Fitting a Minibinder to a DUF1108 Family Protein

A surface that mixes exposed hydrophobic side chains with acids and bare backbone poses a double problem: a binder must cover the greasy parts while leaving the polar groups suitable partners. The site on this DUF1108 family protein was such a surface, formed by a helix, its tail and a neighbouring patch of strand and loop. Every structure and outcome described here was computed, and none was measured.

Target sequence: MYYKFGEIKNKIISFNGFEFKVSAMKKYDGISIQVKDMNNVPLKSFQVTDLSELYIAMDAMHDVVNEWIKENTDDYDRLINLVMRW

Starting binder sequence: SKKLDREINRLADRMIDEGLAEAKAKGMSADEIEDHMKGVLYRIAQRVKVIAIQNGLRSKADHKRILKLLLGAKARIMAKANKLRAEVEKLEAQ

The predicted pose of the binder on its target:
């Protein structure tokens, strides 16, 4: 897949019922990738040198997203446990 | 936002009413009603969790806000479930 310099591609990805925004922008020194939640709060930004490193970026995106989900669900699961004891 | 809280409460109340209607339609006993409506509360809590997370409610203040909404829903469930249980117990005594 070929990206023109300055080109931005956007995608929504889904994990376990949660959605995230991924944007990728071609820079002359690589591809810049940013992951946000659906409220545009940035979770992580990283850069790969070319498309052959895209697998690494995809794995890193999955790790960021899964950590975000774990952090957010763990807090709320504790709240739910409190509600259910009463 | 105040609008989101209202939407969450409307969802919770709809699920409560649907749960009560199901219990009536299935002719549940008083003990079955209690267990069934605890399950309804759990499903409400799970739905609200997803809504809150997807709306970026991550702060301690946001968690307290959601806890308050869930405790309110629990209070409404307990009141309505206890009323239905009393009605069923009265009918069973006839």
């Amino acid at each position: 897949m070929y990206y023109k310099f300055g080109e931005i591609k956007n995608k929504i990805i889904s994990f376990n019922g949660f959605e995230f925004k991924v944007s990728a922008m071609k820079k002359y020194d690589g591809i810049s990738i940013q992951v946000k939640d659906m409220n545009n709060v940035p979770l992580k930004s990283f850069q790969v040198t070319d498309l052959s490193e895209l697998y690494i970026a995809m794995d890193a995106m999955h790790d960021v997203v899964n950590e975000w989900i774990k952090e957010n669900t763990d807090d709320y699961d504790r709240l739910i446990n409190l509600v259910m004891r009463w | 936002s105040k609008k989101l809280d209202r939407e969450i409460n409307r969802l919770a109340d709809r699920m409560i009413d649907e749960g009560l209607a199901e219990a009536k339609a299935k002719g549940m006993s008083a003990d079955e009603i209690e267990d069934h409506m605890k399950g309804v509360l759990y499903r409400i809590a799970q739905r609200v969790k997803v809504i809150a997370i997807q709306n970026g409610l991550r702060s301690k203040a946001d968690h307290k806000r959601i806890l308050k909404l869930l405790l309110g829903a629990k209070a409404r469930i307990m009141a309505k479930a206890n009323k239905l249980r009393a009605e069923v117990e009265k009918l069973e005594a006839q």

The 94-residue binder laid its second and third helices along target Y76, I80, V83 and M84, reaching target F18 at one end and W86 at the other. Each variant was made from the best design so far, the incumbent, and compared with it.

The first replacement was I53->V, in the second helix, where isoleucine touched target F18, W68, N72, T73 and Y76. Predicted binding went up, and the variant became the incumbent. Valine kept all these neighbours except T73, which binder K49 now touched, while binder I77 reached target W86. The smaller side chain may have let the helices settle more closely.

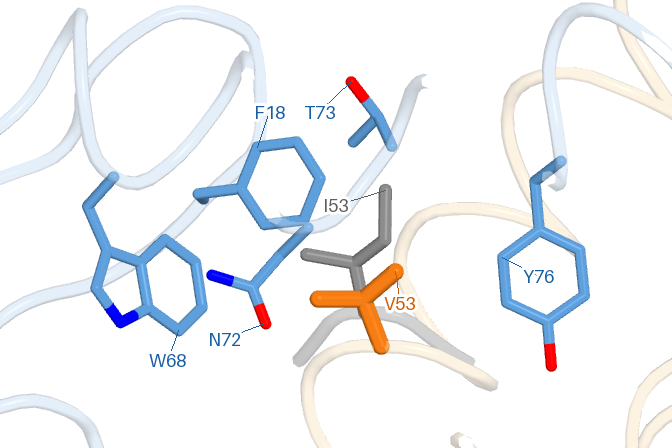
I53->V beside target F18, W68, N72, T73 and Y76, with the old side chain gray, the new one orange and target residues blue. Only one of the repeated predictions is pictured each time, with dashes for its possible hydrogen bonds; the text goes by what most predictions agree on, which may be fewer bonds.

Next door, Q54->N shortened a residue whose backbone hydrogen-bonded to target N39. Here the replacement raised predicted binding and was kept. Asparagine hydrogen-bonded to the backbone of target G17 and E19, and binder R58 gained a salt bridge to target D37 and contact with W68. The shorter amide apparently suited the spacing of that exposed backbone.

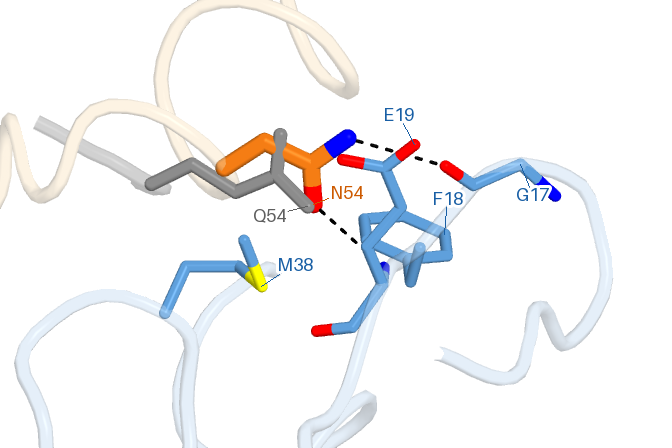
Q54->N with target G17, F18, E19 and M38.

In the third helix, H63 lay against target D75, Y76 and L79. H63->V yielded a binder expected to grip about as firmly as the incumbent, which stayed. Valine gave up only L79, suggesting that neither this contact nor the imidazole ring mattered much.

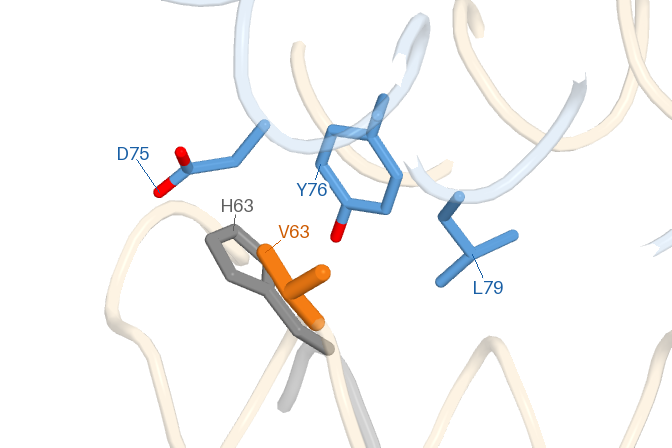
H63->V with target D75, Y76 and L79.

K49->N replaced a lysine that stretched across target T73, Y76 and I80 and paired with D77. The variant performed far worse than the incumbent in the prediction. No reliable bound arrangement emerged, plausibly because asparagine offered neither the long hydrocarbon stem nor the charge.

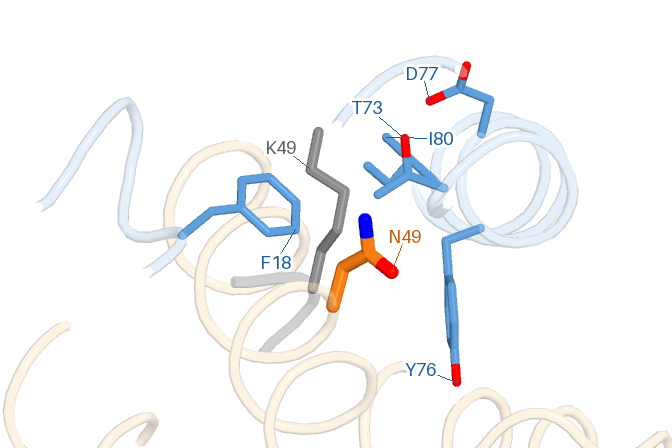
K49->N with target F18, T73, Y76, D77 and I80.

Y42->F, R58->F, I77->D and M78->V came together. Y42 had covered target I80 and M84, the loop residue R58 had engaged target D37, W68 and N72, and binder I77 and M78 had touched target W86. With these replacements, the modelled complex was much less stable. F42 kept its contacts, whereas F58 met target F20, W68 and N72 without polar bonds. Binder positions 38, 41, 77 and 78 all lost W86. Uncovering that tryptophan and breaking the salt bridge were both plausible causes.

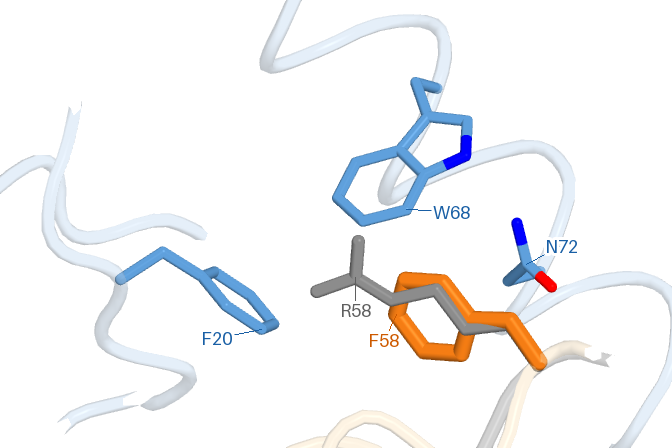
R58->F with target F20, W68 and N72, the old binder laid onto the new pose.

R10->K altered a first-helix residue with no steady target contact. The binder was predicted to grip about the same, and the replacement was not kept. Lysine likewise stayed clear of the interface.

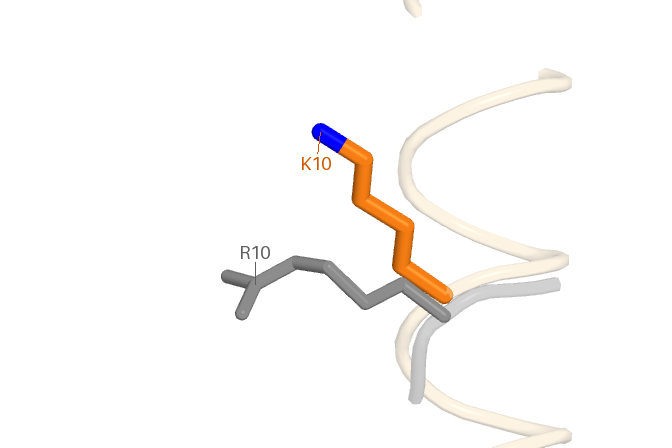
R10->K, with no target residue near enough to draw.

K49->E reversed the charge of the lysine paired with target D77. Predicted binding went down. Glutamate still lay across target T73, Y76 and I80, but brought a negative charge near D77. Its milder penalty compared with asparagine suggested that reach counted here as well as charge.

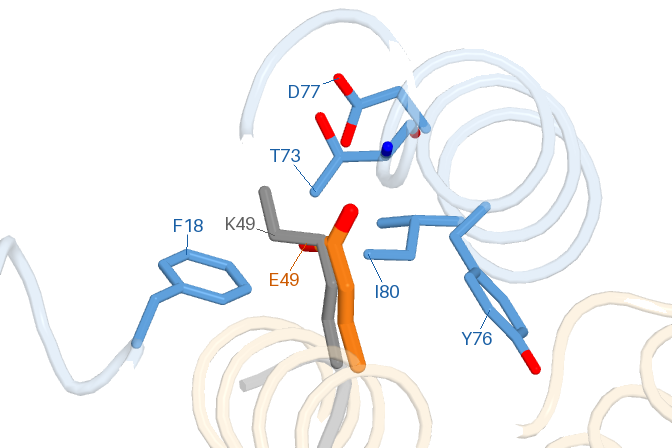
K49->E with target F18, T73, Y76, D77 and I80.

N54->H put a ring in place of the amide bonded to the backbone of target G17 and E19. This sharply lowered computed binding. Histidine only grazed target F18 and N39, and binder R58 lost target D37 and W68. Like the original glutamine, it was probably the wrong shape to reach those backbone groups.

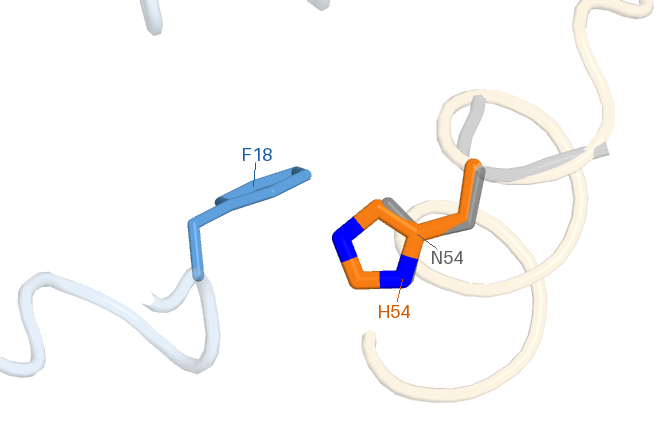
N54->H near target F18, the old binder laid onto the new pose.

H63->K returned to the histidine beside target D75, Y76 and L79. It yielded a predicted grip about as firm as the incumbent's and was set aside. Lysine lost L79 and formed a salt bridge with D75, perhaps too exposed to water to repay the cost of fixing a flexible side chain.

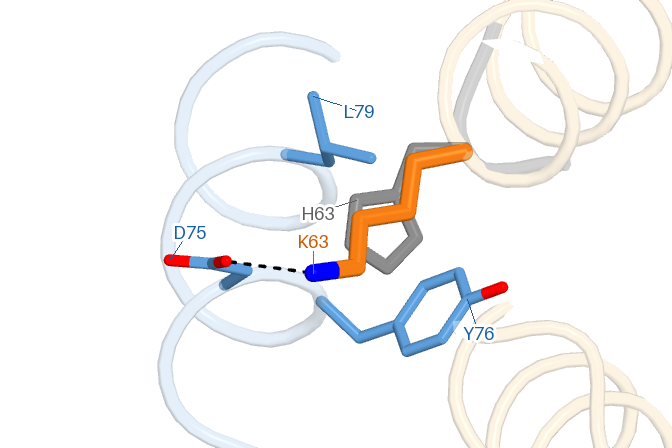
H63->K with target D75, Y76 and L79.

The next variant combined L41->Y, R58->M, L67->R and K74->R. L41 had covered target V83, M84 and W86, R58 had paired with target D37, L67 had touched target L79, and K74 had bonded to the backbone of target V83 and R85. Its predicted performance fell far below the incumbent's. No convincing complex was found, so crowding, charge on a hydrophobic patch and the missing salt bridge all remained possible explanations.

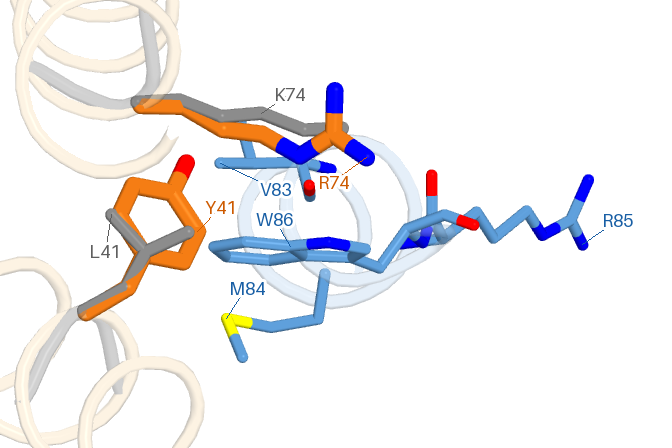
K74->R and L41->Y with target V83, M84, R85 and W86, the variant laid onto the earlier pose.

K49->V, A52->E, D62->N and L67->S changed the partner of target D77, an alanine against target Y76, an aspartate grazing that ring, and the leucine on target L79. The resulting complex was expected to be much less stable. V49 kept its packing without the salt bridge, N62 had no steady contact, and E52 and S67 scarcely met the target. Lost charge pairing and thinner hydrophobic cover probably shared the blame.

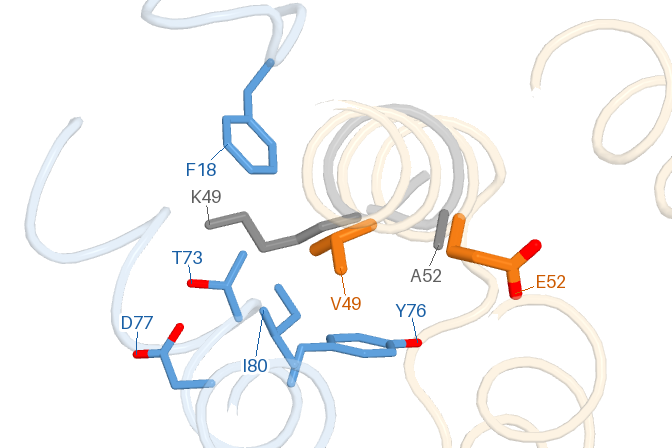
K49->V and A52->E with target F18, T73, Y76, D77 and I80.

Q46->W enlarged a second-helix residue that only brushed target D77 and I80. With it, the modelled binder gripped worse. Tryptophan lay against target N16 and F18, and these added contacts did not explain the decline.

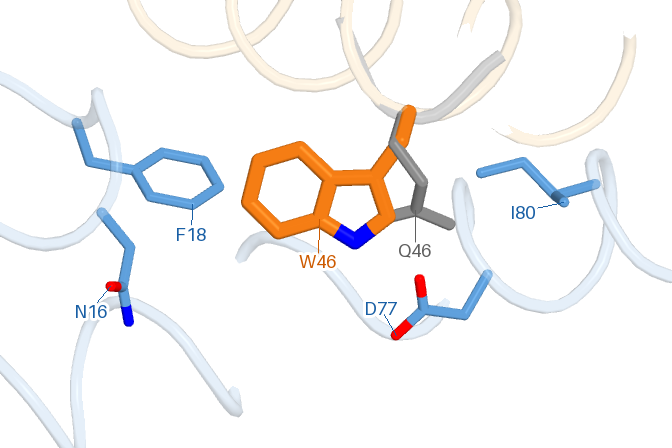
Q46->W with target N16, F18, D77 and I80.

K38->E, G56->S, L71->R and K74->A were tried together. Both lysines had touched target W86, with K74 also bonding to nearby backbone, while G56 and L71 grazed target N39 and V83, respectively. Predicted binding went down steeply. All four new residues made only marginal contact, binder L41 lost target W86, and binder R58 lost target D37 and W68. The hold had seemingly loosened at both ends.

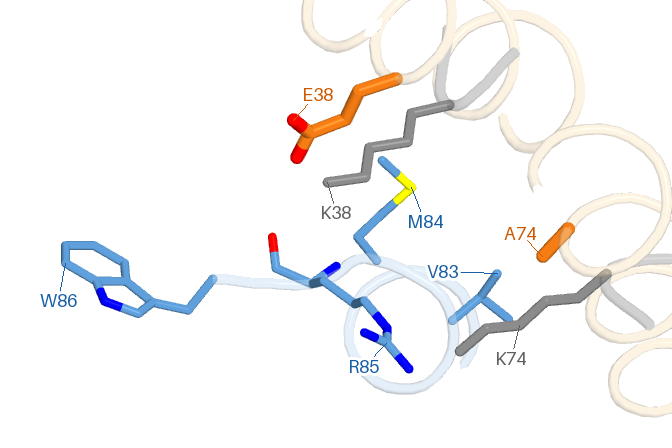
K74->A and K38->E with target V83, M84, R85 and W86.

G56->E, made alone, gave a side chain to the loop glycine near target N39. It lowered predicted binding. Glutamate hydrogen-bonded to N39, but binder N54 lost its backbone bonds and R58 its salt bridge. Glycine may have allowed a turn that positioned both neighbours.

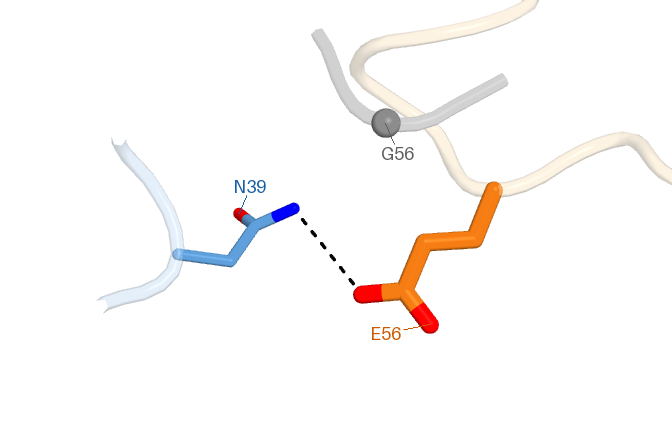
G56->E with target N39.

V50->A, V53->L, I66->V and L70->Y reshaped the hydrophobic face. V50 had touched target G17 and F18, V53 the target's aromatic cluster, I66 target Y76, and L70 target V83. The variant was predicted to grip far less firmly. It had no dependable docked position; gaps and crowding were both conceivable, and no single replacement could be blamed.

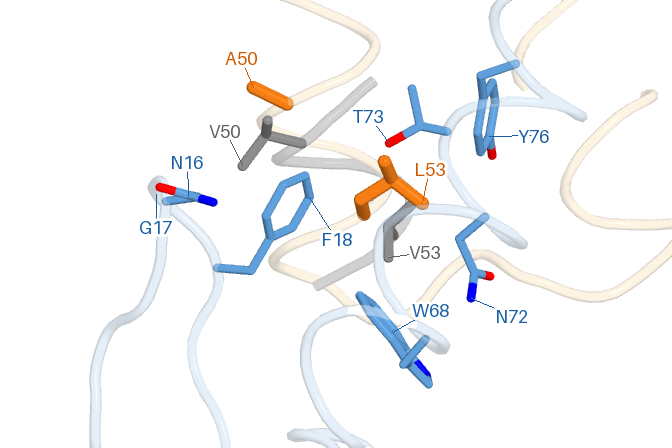
V53->L and V50->A with target N16, G17, F18, W68, N72, T73 and Y76.

I66->M exchanged the third-helix isoleucine on target Y76 for an unbranched chain. The variant performed on par with the incumbent in the calculation and was not adopted. Methionine still touched Y76, which apparently accepted either shape, although binder I77 lost target W86.

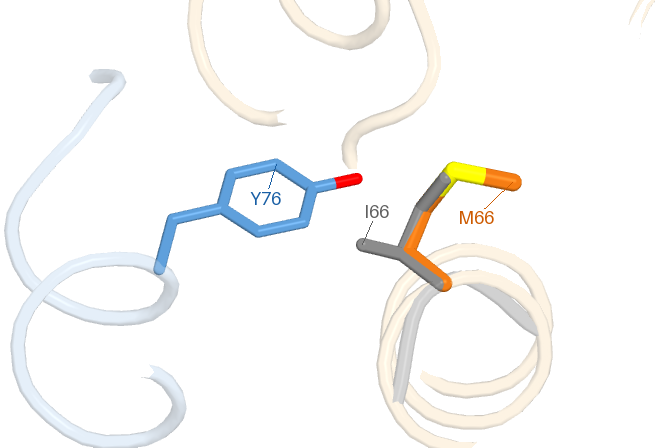
I66->M with target Y76.

V50->I, N55->R, L67->M and M78->K came as a set. V50 had touched target G17 and F18, N55 had grazed target N39, and L67 and M78 had rested on target L79 and W86, respectively. The complex was predicted to be more stable, and all four were carried forward. I50 and R55 kept their predecessors' contacts, while M67 spread over target L79, L82 and V83. K78 both touched W86 and bonded to its backbone, and binder E34 gained a hydrogen bond to it. Fuller cover of the helix and tail was a likely reason, though no replacement was tested alone.

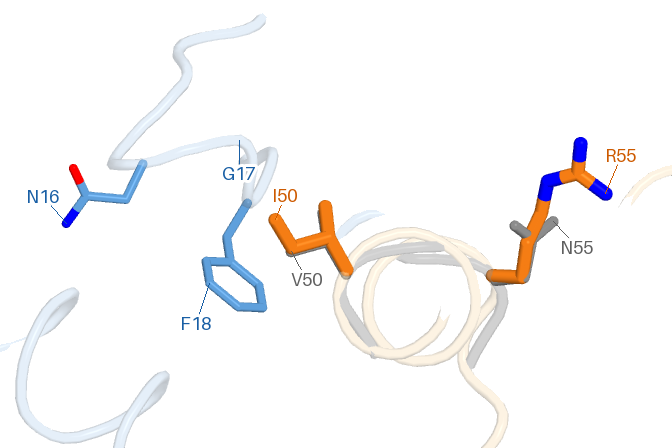
V50->I and N55->R with target N16, G17 and F18.

Q46->E, I50->K, R58->N and I66->V altered residues lying, respectively, near target D77, on F18, between D37 and N72, and on Y76. With them, the binder was expected to grip worse. K50 kept its packing and bonded to the backbone of target N16, and V66 still touched Y76. However, E46 brought like charge near D77 and N58 lost the salt bridge, so poorer electrostatics probably contributed.

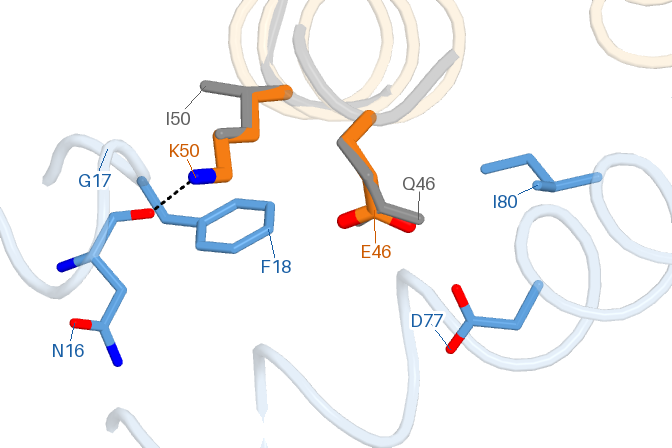
I50->K and Q46->E with target N16, G17, F18, D77 and I80.

A45->R lengthened a second-helix alanine that sat on target I80. Predicted binding dropped sharply. Arginine touched target I80 and M84 and hydrogen-bonded to N81, but binder Y42 lost I80 and M84, binder L41 lost V83, and the third helix shifted its contacts. The large side chain had probably forced the helices out of their seating.

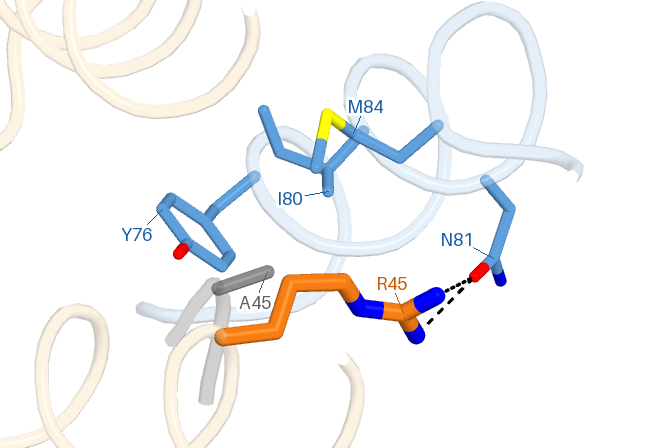
A45->R with target Y76, I80, N81 and M84.

The best design overall carried V50->I, I53->V, Q54->N, N55->R, L67->M and M78->K. It was predicted to bind far better than the starting design, through a confidently modelled interface.

Final binder sequence: SKKLDREINRLADRMIDEGLAEAKAKGMSADEIEDHMKGVLYRIAQRVKIIAVNRGLRSKADHKRIMKLLLGAKARIKAKANKLRAEVEKLEAQ

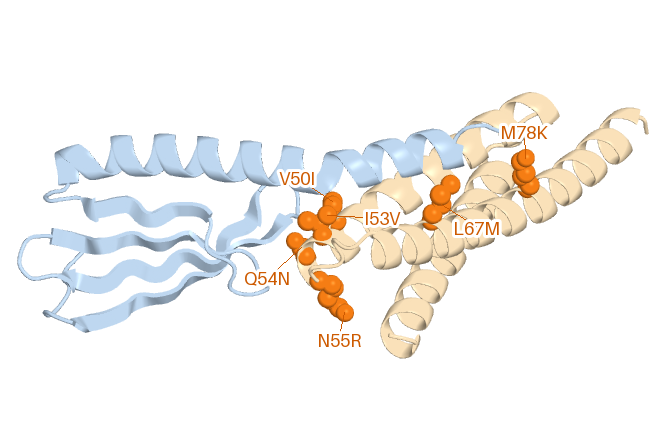
The final complex, with the target pale blue, the binder pale orange and side chains that differ from the start as orange spheres.

The predictions favored hydrophobic cover of the target helix by binder L41, Y42, I66, M67 and L70, with a small residue at 45 and valine at 53. Polar groups did best where they had well-placed partners: lysine at 49 for target D77, asparagine at 54 for the backbone of target G17 and E19, and, on less direct evidence, arginine at 58 for target D37. They also appeared to favor surrounding target W86, with binder K74 and K78 bonding to the tail's backbone. Binder positions 10 and 63 tolerated the changes tried. The features to avoid were bulk at 45, 46 or 54, acid near target D77, and replacements for G56 that disturbed its neighbours' bonds.